# Minibinder substitutions against a class II aldolase/adducin domain protein

The target is a bacterial class II aldolase/adducin N-terminal domain-containing protein.

Target sequence: MRRPRRCRFTAPFYDTRSSAGAVVHLHSCHSVALSMMPDVDEDDFLPPLTPYAIMKLGKVKLLPFFLPGDPAMGEAVRGLAGKRAAVMLASHGPVVAGKDVEAACNAIEELEDTARLAMMTRGMNPRMLTPGQVRELVNGFDVEWDE

Starting binder: PPEPRVIEARLRPNGDDGDDEIEFEVRLGREDGEPPTDEEVEEIADQVRRRLRKFARRQGLNADIDIRV

Structure prediction before any mutation:
């Protein structure tokens, strides 16, 4: 039985994260733009510009572009959803899980805000959080940080 | 196990242009084994509607909100 548009990439989060009460997907402009940049770290998509993204999202993984309807997209998301609360689908948009609607919305807004900052400061050599500062946040706020 | 109740919400810029800008899916009633009442579902749908309206305002979007239960 075929069901259009239902649960292509949301079901993996619900299936692998017992805490997931809401999953949000957004075709957000700055996140998409950042995913097009050749120097992005695919394993840690967001540069450490603010503490808020680290605290609300943890690590975000950039997944490659998938054609509409490609079953490989759901498989790729399923492989990560138990380890990451958020993934970025290249040229498409982020998908974020939260414990409830408010948490998921706050997290995906933070993802887009950080991507906007990244695009605004591109080429400007901005000061970023140091690896030590990131570790302090991860440890101090019990952030999920997939090594 | 009983099938969860699902709320789908879409925020669409400029109303009926057909683009899905934001997709929400909220899964209800799974943990205690008892299905949520119609009142409980409506309360969560209202929460989703309020949050999406707030989100649209913060992003500067003029958009219709479409909720399906």
């Amino acid at each position: 039985m075929r069901r259009p548009r239902r649960c292509r990439f949301t079901a993996p989060f619900y299936d692998t994260r017992s805490s997931a009460g809401a999953v949000v997907h957004l075709h957000s402009c700055h996140s998409v733009a950042l995913s097009m940049m050749p120097d992005v770290d695919e394993d840690d998509f967001l540069p450490p510009l603010t503490p808020y993204a680290i605290m609300k999202l943890g690590k975000v993984k950039l997944l490659p572009f998938f054609l509409p309807g490609d079953p490989a997209m759901g498989e790729a998301v399923r492989g990560l959803a138990g380890k990451r609360a958020a993934v970025m689908l290249a040229s498409h948009g982020p998908v974020v899980a939260g414990k409830d609607v408010e948490a998921a919305c706050n997290a995906i807004e933070e993802l887009e805000d950080t991507a906007r900052l990244a695009m605004m400061t591109r080429g400007m050599n901005p000061r970023m959080l140091t690896p030590g500062q990131v570790r302090e946040l991860v440890n101090g706020f019990d952030v999920e940080w997939d090594e | 196990p009983p099938e969860p109740r699902v709320i789908e919400a879409r925020l669409r810029p400029n109303g009926d242009d057909g683009d899905d800008e934001i997709e929400f899916e909220v899964r209800l009633g799974r943990e205690d084994g008892e299905p949520p009442t119609d009142e409980e579902v409506e309360e969560i749908a209202d929460q989703v509607r309020r949050r999406l309206r707030k989100f649209a305002r913060r992003q500067g979007l003029n958009a219709d909100i479409d909720i399906r239960v």

All structures and effects described here come from computation, and none was measured in an experiment.

## The binder's second strand and its helix

Step 1 changes the binder's arginine 12 to alanine and arginine 27 to aspartate, and the pair is expected to hurt. Loop residue Arg12 has no stable target partner, but Arg27, on the second strand, lies against the target's Tyr14 and forms a salt bridge with its Asp15. The variant cannot be placed reliably. Putting an acid near Asp15 is a plausible cause, although the substitutions are not separated.

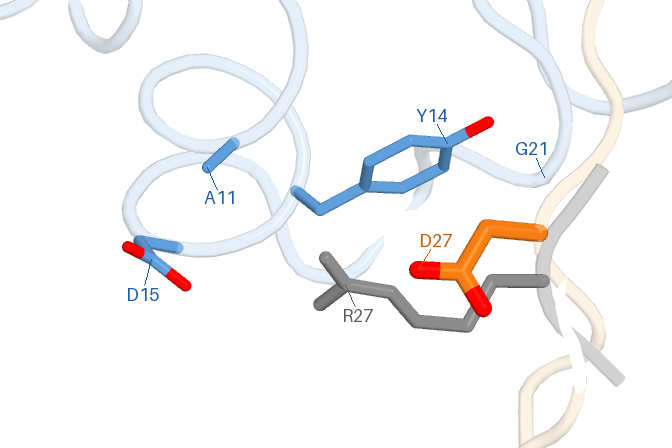
Arginine 27 to aspartate, overlaid on the earlier pose near target Ala11, Tyr14, Asp15 and Gly21, with the old side chain gray, the new one orange and target residues blue. Here and below, any dashes link polar atoms that lie close in one sampled model; a bond that most other predictions lack is treated as absent in the text.

Step 2, arginine 30 to alanine with arginine 58 to glutamate, is expected to help. Loop position 30 has no lasting target contact either way. On the binder's helix, position 58 trades a salt bridge with target Glu109 for a like-charge approach, which alone would not explain a gain. However, binder Lys54 takes up a bridge to Glu109, Glu25 settles against target Thr10, and Arg27 gains a backbone hydrogen bond with target Gly21. Both substitutions are kept, making this the current lead.

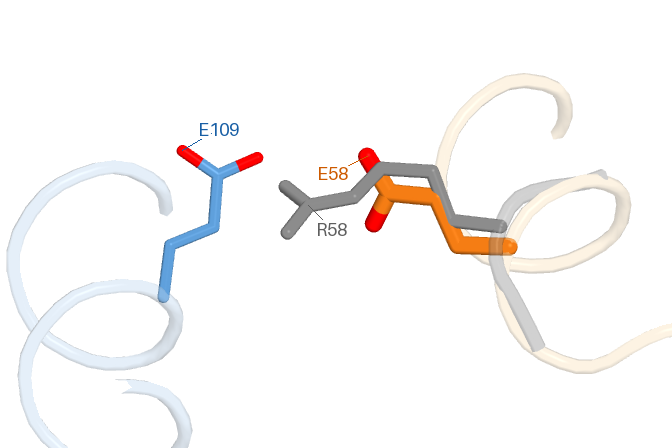
Arginine 58 to glutamate beside target Glu109, with the old binder overlaid on the new pose.

Changing valine 26 to tyrosine and arginine 27 to threonine in step 3 is expected to hurt badly. In the current lead, Val26 rests on target Val101, while Arg27 contacts target Tyr14 and Gly21. No dependable complex emerges. Tyrosine may crowd the first position, and threonine may be too short at the second.

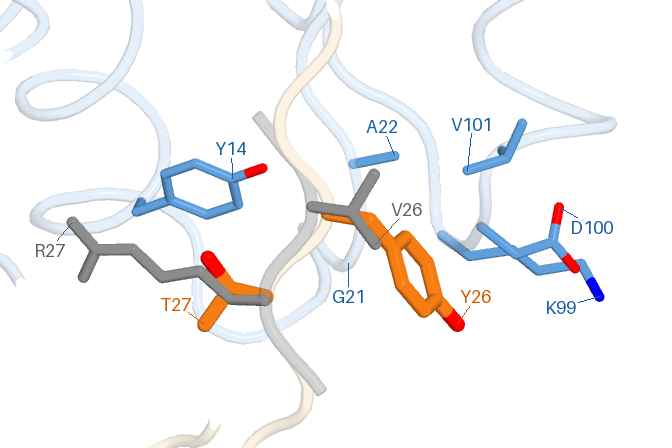
Valine 26 to tyrosine and arginine 27 to threonine, with target Tyr14, Gly21, Ala22, Lys99, Asp100 and Val101.

Step 4 combines glutamate 21 to glutamine, glutamate 23 to proline and glutamate 58 to glycine, and is expected to hurt a great deal. Binder Glu21 and Glu23 pair through their backbones with target His27 and His25, respectively, and Glu23 also bridges to target Arg8. The variant has no trustworthy placement. Proline lacks the amide hydrogen used in strand pairing, so it is a natural suspect, though glycine could also weaken the binder's helix.

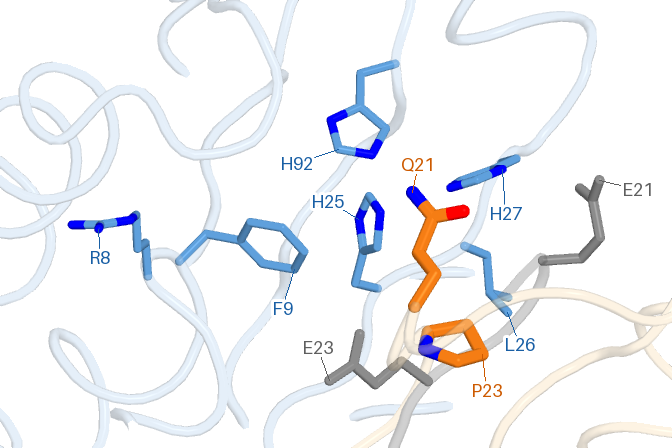
Glutamate 23 to proline and glutamate 21 to glutamine, with target Arg8, Phe9, His25, Leu26, His27 and His92.

In step 5, valine 26 to serine plus arginine 51 to isoleucine is expected to hurt. Binder Ser26 leaves target Val101, instead touching Ala22 and hydrogen-bonding to the Gly21 backbone. The binder's Arg51 lies along target Cys105 and bridges to Glu102 and Glu109, whereas Ile51 only leans on Val101 and Glu102. Losing charge pairing on this acidic helix probably contributes, and the binder also loses some contact with target Thr10 and Tyr14.

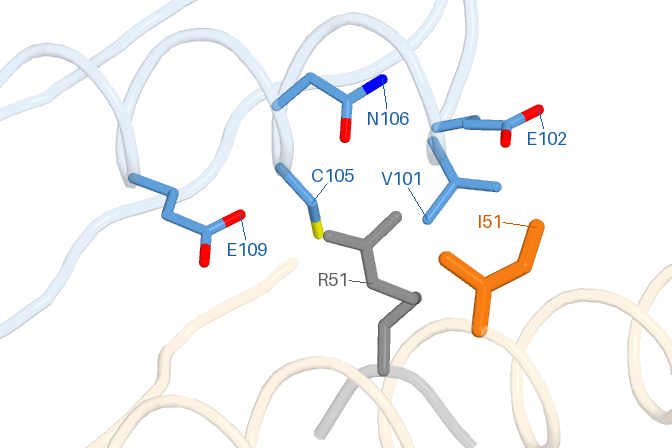
Arginine 51 to isoleucine, facing target Val101, Glu102, Cys105, Asn106 and Glu109.

Step 6 makes one substitution, arginine 27 to histidine, which is expected to hurt severely. The arginine's contacts with target Tyr14 and Gly21 give way to an unresolved binding mode. This shows that the side chain matters even where the hydrogen bonds involve backbone. Histidine is shorter and mostly neutral, so reach, charge or both may be missing.

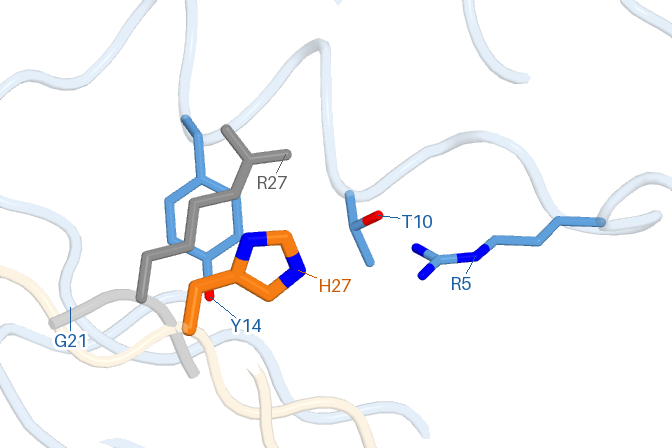
Arginine 27 to histidine, with target Arg5, Thr10, Tyr14 and Gly21.

## Around the target's Val101 and Glu109

Step 7 brings glutamate 23 to glutamine, valine 48 to leucine and arginine 51 to glutamine, a set expected to hurt substantially. The glutamines remove the charges that pair with target Arg8, Glu102 and Glu109, while leucine enlarges a helix residue already touching target Val101. With no credible complex to inspect, the loss cannot be divided among them.

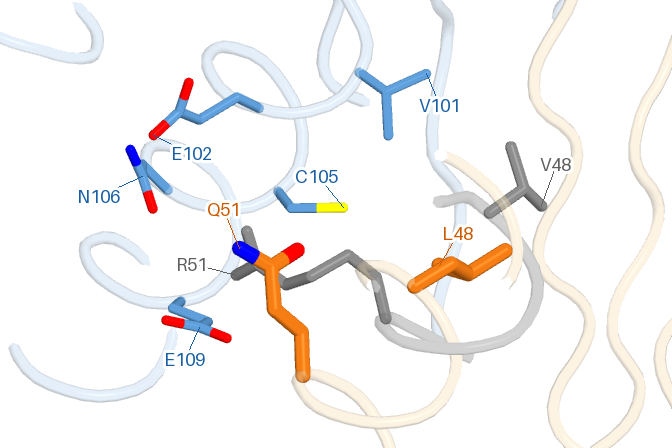
Arginine 51 to glutamine and valine 48 to leucine, with target Val101, Glu102, Cys105, Asn106 and Glu109.

In step 8, arginine 51 to serine and glutamate 58 to asparagine are together expected to hurt heavily. Asparagine should relieve any repulsion from target Glu109, yet the binder finds no convincing position. Serine can neither cover target Cys105 nor form salt bridges with the nearby glutamates. Every design lacking Arg51 has fared worse, which implicates it, although it is never changed alone.

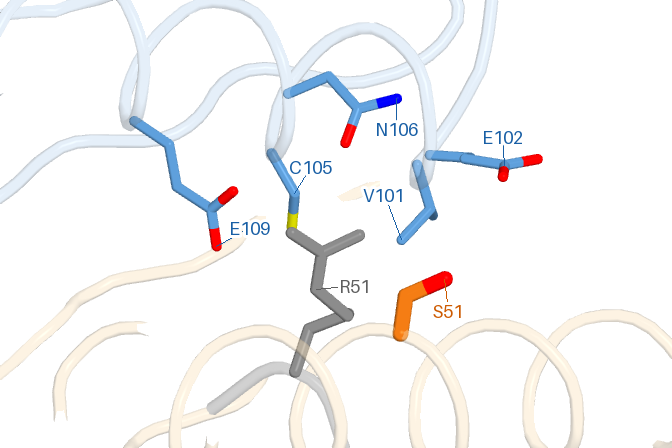
Arginine 51 to serine, with target Val101, Glu102, Cys105, Asn106 and Glu109.

Step 9 pairs glutamate 25 to tyrosine with valine 26 to serine, and is expected to hurt considerably. Binder Glu25 hydrogen-bonds with target Thr10 and Tyr14 and pairs with the backbone of target Val23, next to Val26's contact with Val101. The variant's placement is uncertain. Ser26 still allowed a defined complex in step 5, so the tyrosine or the combination may be responsible.

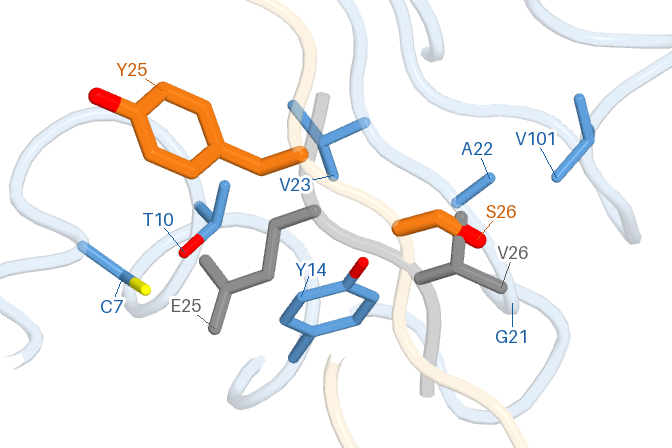
Glutamate 25 to tyrosine and valine 26 to serine, with target Cys7, Thr10, Tyr14, Gly21, Ala22, Val23 and Val101.

Valine 48 to tyrosine, alone in step 10, is expected to hurt sharply. The binder's valine makes a compact nonpolar contact with target Val101, and with tyrosine no reliable complex forms in the model. The ring probably needs more room than is available, either against the target or within the binder.

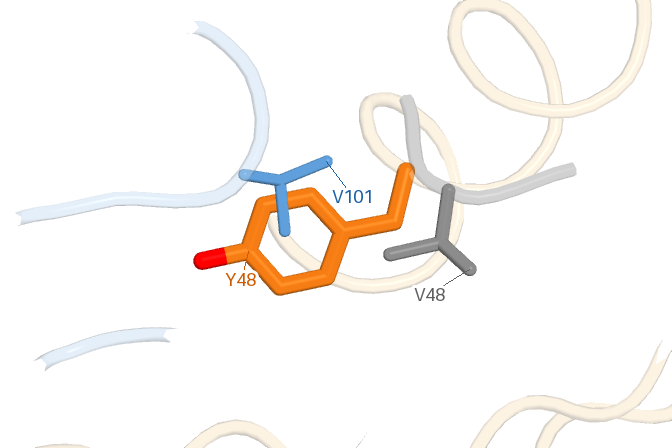
Valine 48 to tyrosine beside target Val101.

## The strand pairing and the target's Thr10 and Tyr14

Step 11, arginine 27 to glutamate, is expected to hurt greatly. The binder loses its well-defined seat, in which the arginine meets target Tyr14 and Gly21. Glutamate is flexible but shorter and oppositely charged, so it may cover the tyrosine poorly and be unwelcome near target Asp15.

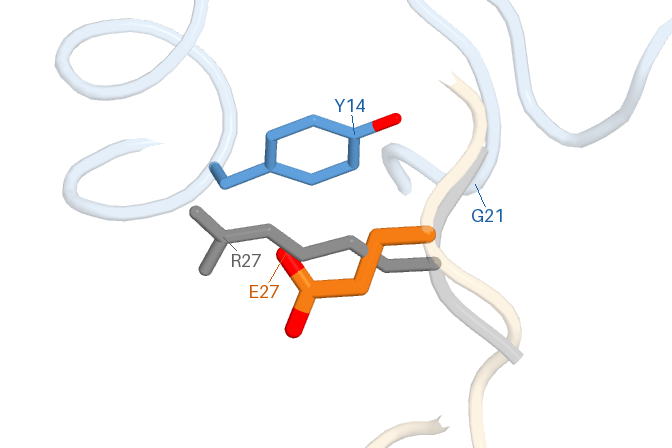
Arginine 27 to glutamate, overlaid on the earlier pose by target Tyr14 and Gly21.

For step 12, glutamate 25 to tryptophan, phenylalanine 55 to leucine and glutamine 59 to histidine are jointly expected to hurt. Binder Trp25 keeps the backbone bonds and spreads across target Arg6, Phe9, Thr10, Val23 and His25, but loses the hydrogen bond to Thr10. On the binder's helix, Phe55 covers target Leu26, Cys105, Ile108 and Glu109, while Leu55 reaches only Glu109. His59 moves closer to target Leu26, but the Lys54 salt bridge disappears. The tryptophan's added surface apparently does not offset these losses.

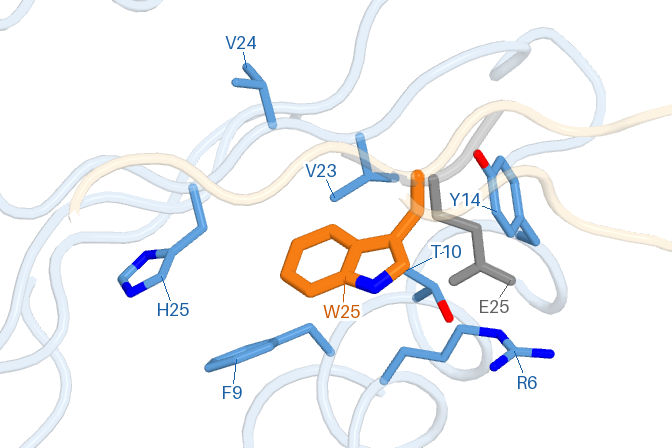
Glutamate 25 to tryptophan, among target Arg6, Phe9, Thr10, Tyr14, Val23, Val24 and His25.

Step 13 shortens two acids, glutamate 23 to aspartate and glutamate 58 to aspartate, and is expected to make little difference. Binder Asp23 keeps the backbone pairing with target His25 but drops the salt bridge to Arg8, suggesting that this bridge is dispensable. Asp58 remains near target Glu109. The current lead stays unchanged.

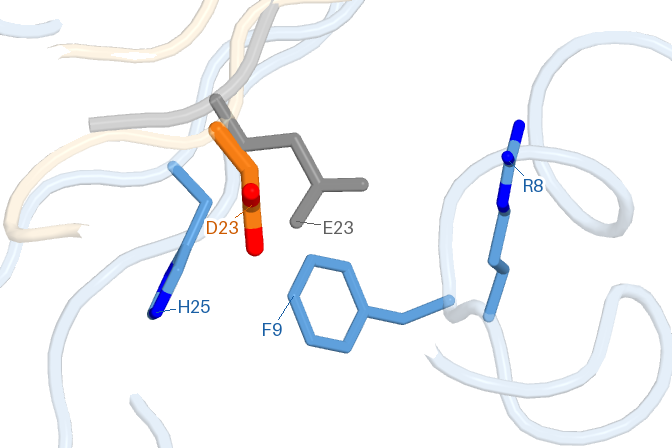
Glutamate 23 to aspartate, with target Arg8, Phe9 and His25.

Step 14 tests valine 26 to tyrosine by itself, and it is expected to hurt badly. The contact with target Val101 is replaced by no clear binding arrangement, so this substitution could suffice to explain step 3. As at binder position 48, the space beside Val101 seems too tight for a tyrosine.

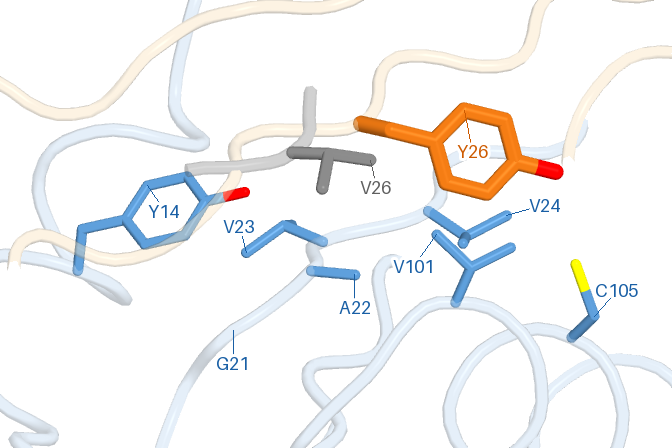
Valine 26 to tyrosine, with target Tyr14, Gly21, Ala22, Val23, Val24, Val101 and Cys105.

Combining glutamate 23 to aspartate with arginine 27 to tryptophan in step 15 is expected to hurt. The binder shifts: Trp27 leaves target Tyr14 and Gly21 for Cys7, Thr10 and Ala11, and its backbone pairs with Val23. Binder Asp23 now touches target His27 instead of pairing with His25, and Glu21 loses its backbone bond to His27. This looks like a slip in strand register, probably driven by tryptophan, since Asp23 held its place in step 13.

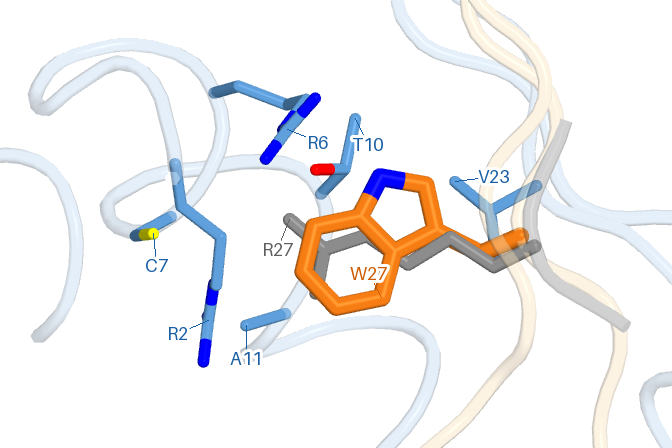
Arginine 27 to tryptophan near target Arg2, Arg6, Cys7, Thr10, Ala11 and Val23, with the old binder overlaid on the new pose.

Step 16, glutamate 25 to aspartate, is expected to help greatly. Binder Asp25 keeps the backbone bonds involving target Val23 and Tyr14 and still nestles against Thr10 and Tyr14. It exchanges the hydrogen bond to Thr10 for an additional one to Tyr14, while binder Arg27 gives up its hydrogen bond to that tyrosine. The shorter, less flexible acid may fit this spot more precisely, although the contacts change modestly for so large a gain. This becomes the current lead.

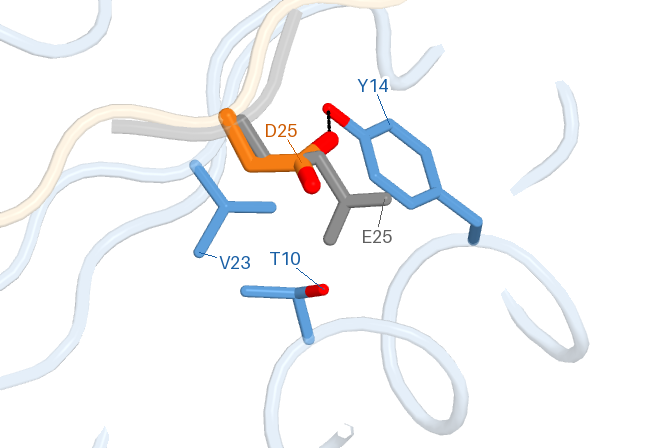
Glutamate 25 to aspartate, with target Thr10, Tyr14 and Val23.

## The edges of the interface

In step 17, glutamate 21 to proline, isoleucine 44 to valine and leucine 52 to methionine are together expected to help. Binder Pro21 retains the backbone bond and close contact with target His27, while the side-chain hydrogen bond is lost and binder Asp19 makes one instead. Proline may steady this loop ahead of the strand. Position 44 only grazes target Val101, and position 52 has no persistent target contact, but neither can be excluded as a contributor. All three pass into the current lead.

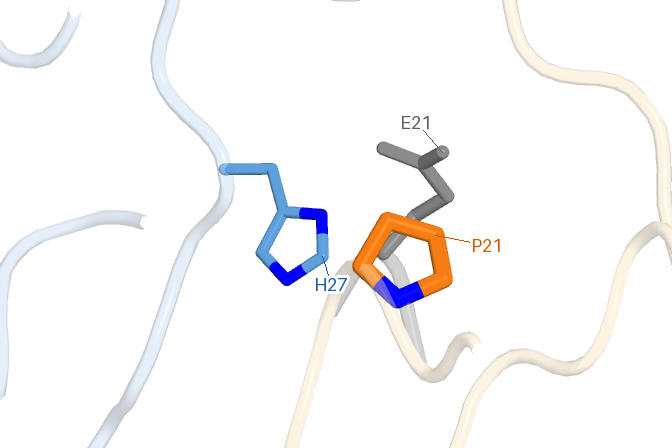
Glutamate 21 to proline beside target His27.

Step 18, glutamine 47 to arginine with aspartate 66 to glutamate, is expected to be roughly neutral. Binder Gln47 touches target Val101 and hydrogen-bonds to Glu102, whereas Arg47 only brushes them and forms no salt bridge. Binder Val48 also loses contact with Val101, and position 66, on the third strand, stays out of the interface. An extra positive charge near the acidic helix brings no evident gain, and neither substitution is kept.

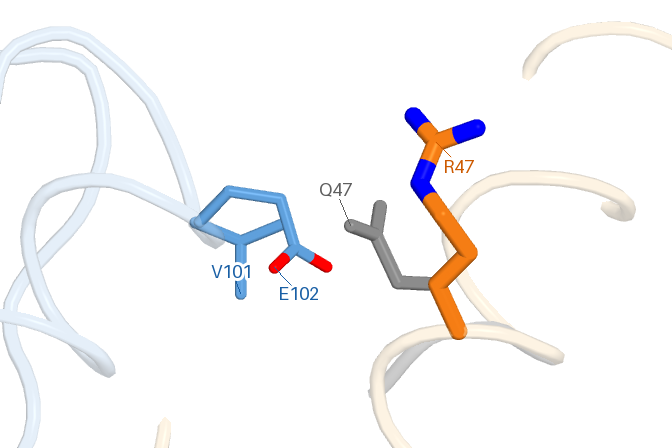
Glutamine 47 to arginine, with target Val101 and Glu102.

Step 19 changes arginine 27 to glutamine, valine 48 to tyrosine and arginine 68 to lysine, and is expected to hurt severely. Binder Arg68 has no regular target partner, but the other substitutions alter residues touching target Tyr14 and Val101, and the complex is left poorly defined. Tyr48 was damaging alone in step 10, so this says little about Gln27 itself.

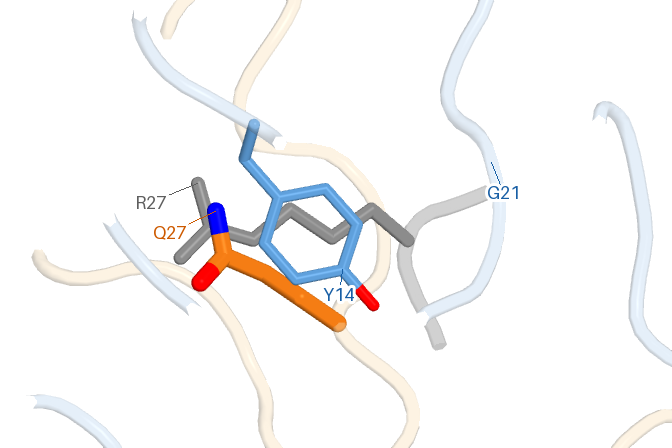
Arginine 27 to glutamine, with target Tyr14 and Gly21.

## What this target wants from a binder

The best design is the one from step 17, predicted to be far better than the start, with a confidently modelled interface. It carries Pro21, Asp25, Ala30, Val44, Met52 and Glu58.

Final binder: PPEPRVIEARLRPNGDDGDDPIEFDVRLGAEDGEPPTDEEVEEVADQVRRRMRKFAREQGLNADIDIRV

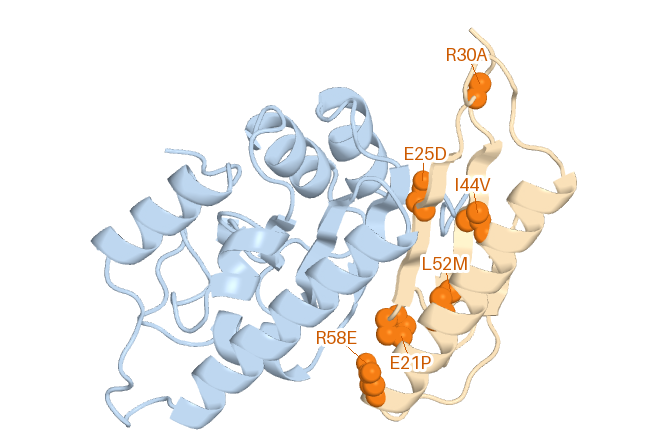
The final complex, with the target pale blue, the binder pale orange and side chains that differ from the start as orange spheres.

The predictions favor a binder strand running along the target's Gly21 to His27, with binder positions 21, 23, 25 and 27 pairing to target His27, His25, Val23 and Gly21. They favor a short acid at 25, against target Thr10 and Tyr14, and arginine at 27, where every design with a replacement fares worse. Binder Ile22 and Phe24 supply nonpolar contact with target Leu26, Val24 and Cys105.

Against the target's Val101 to Glu109 helix, the predictions favor compact valines at binder positions 26 and 48, and arginine at 51 to reach Glu102 and Glu109. Binder Lys54 adds charge pairing and Phe55 covers target Leu26 and Cys105, though neither is tested alone. Binder positions 23 and 58 accept either acid.

The clearest things to avoid are tyrosine at binder positions 26 or 48 and histidine or glutamate at 27. Combined substitutions also argue against losing Arg51, placing aromatics at 25 or 27, and putting proline within the paired strand, although proline is accommodated in the loop just before it.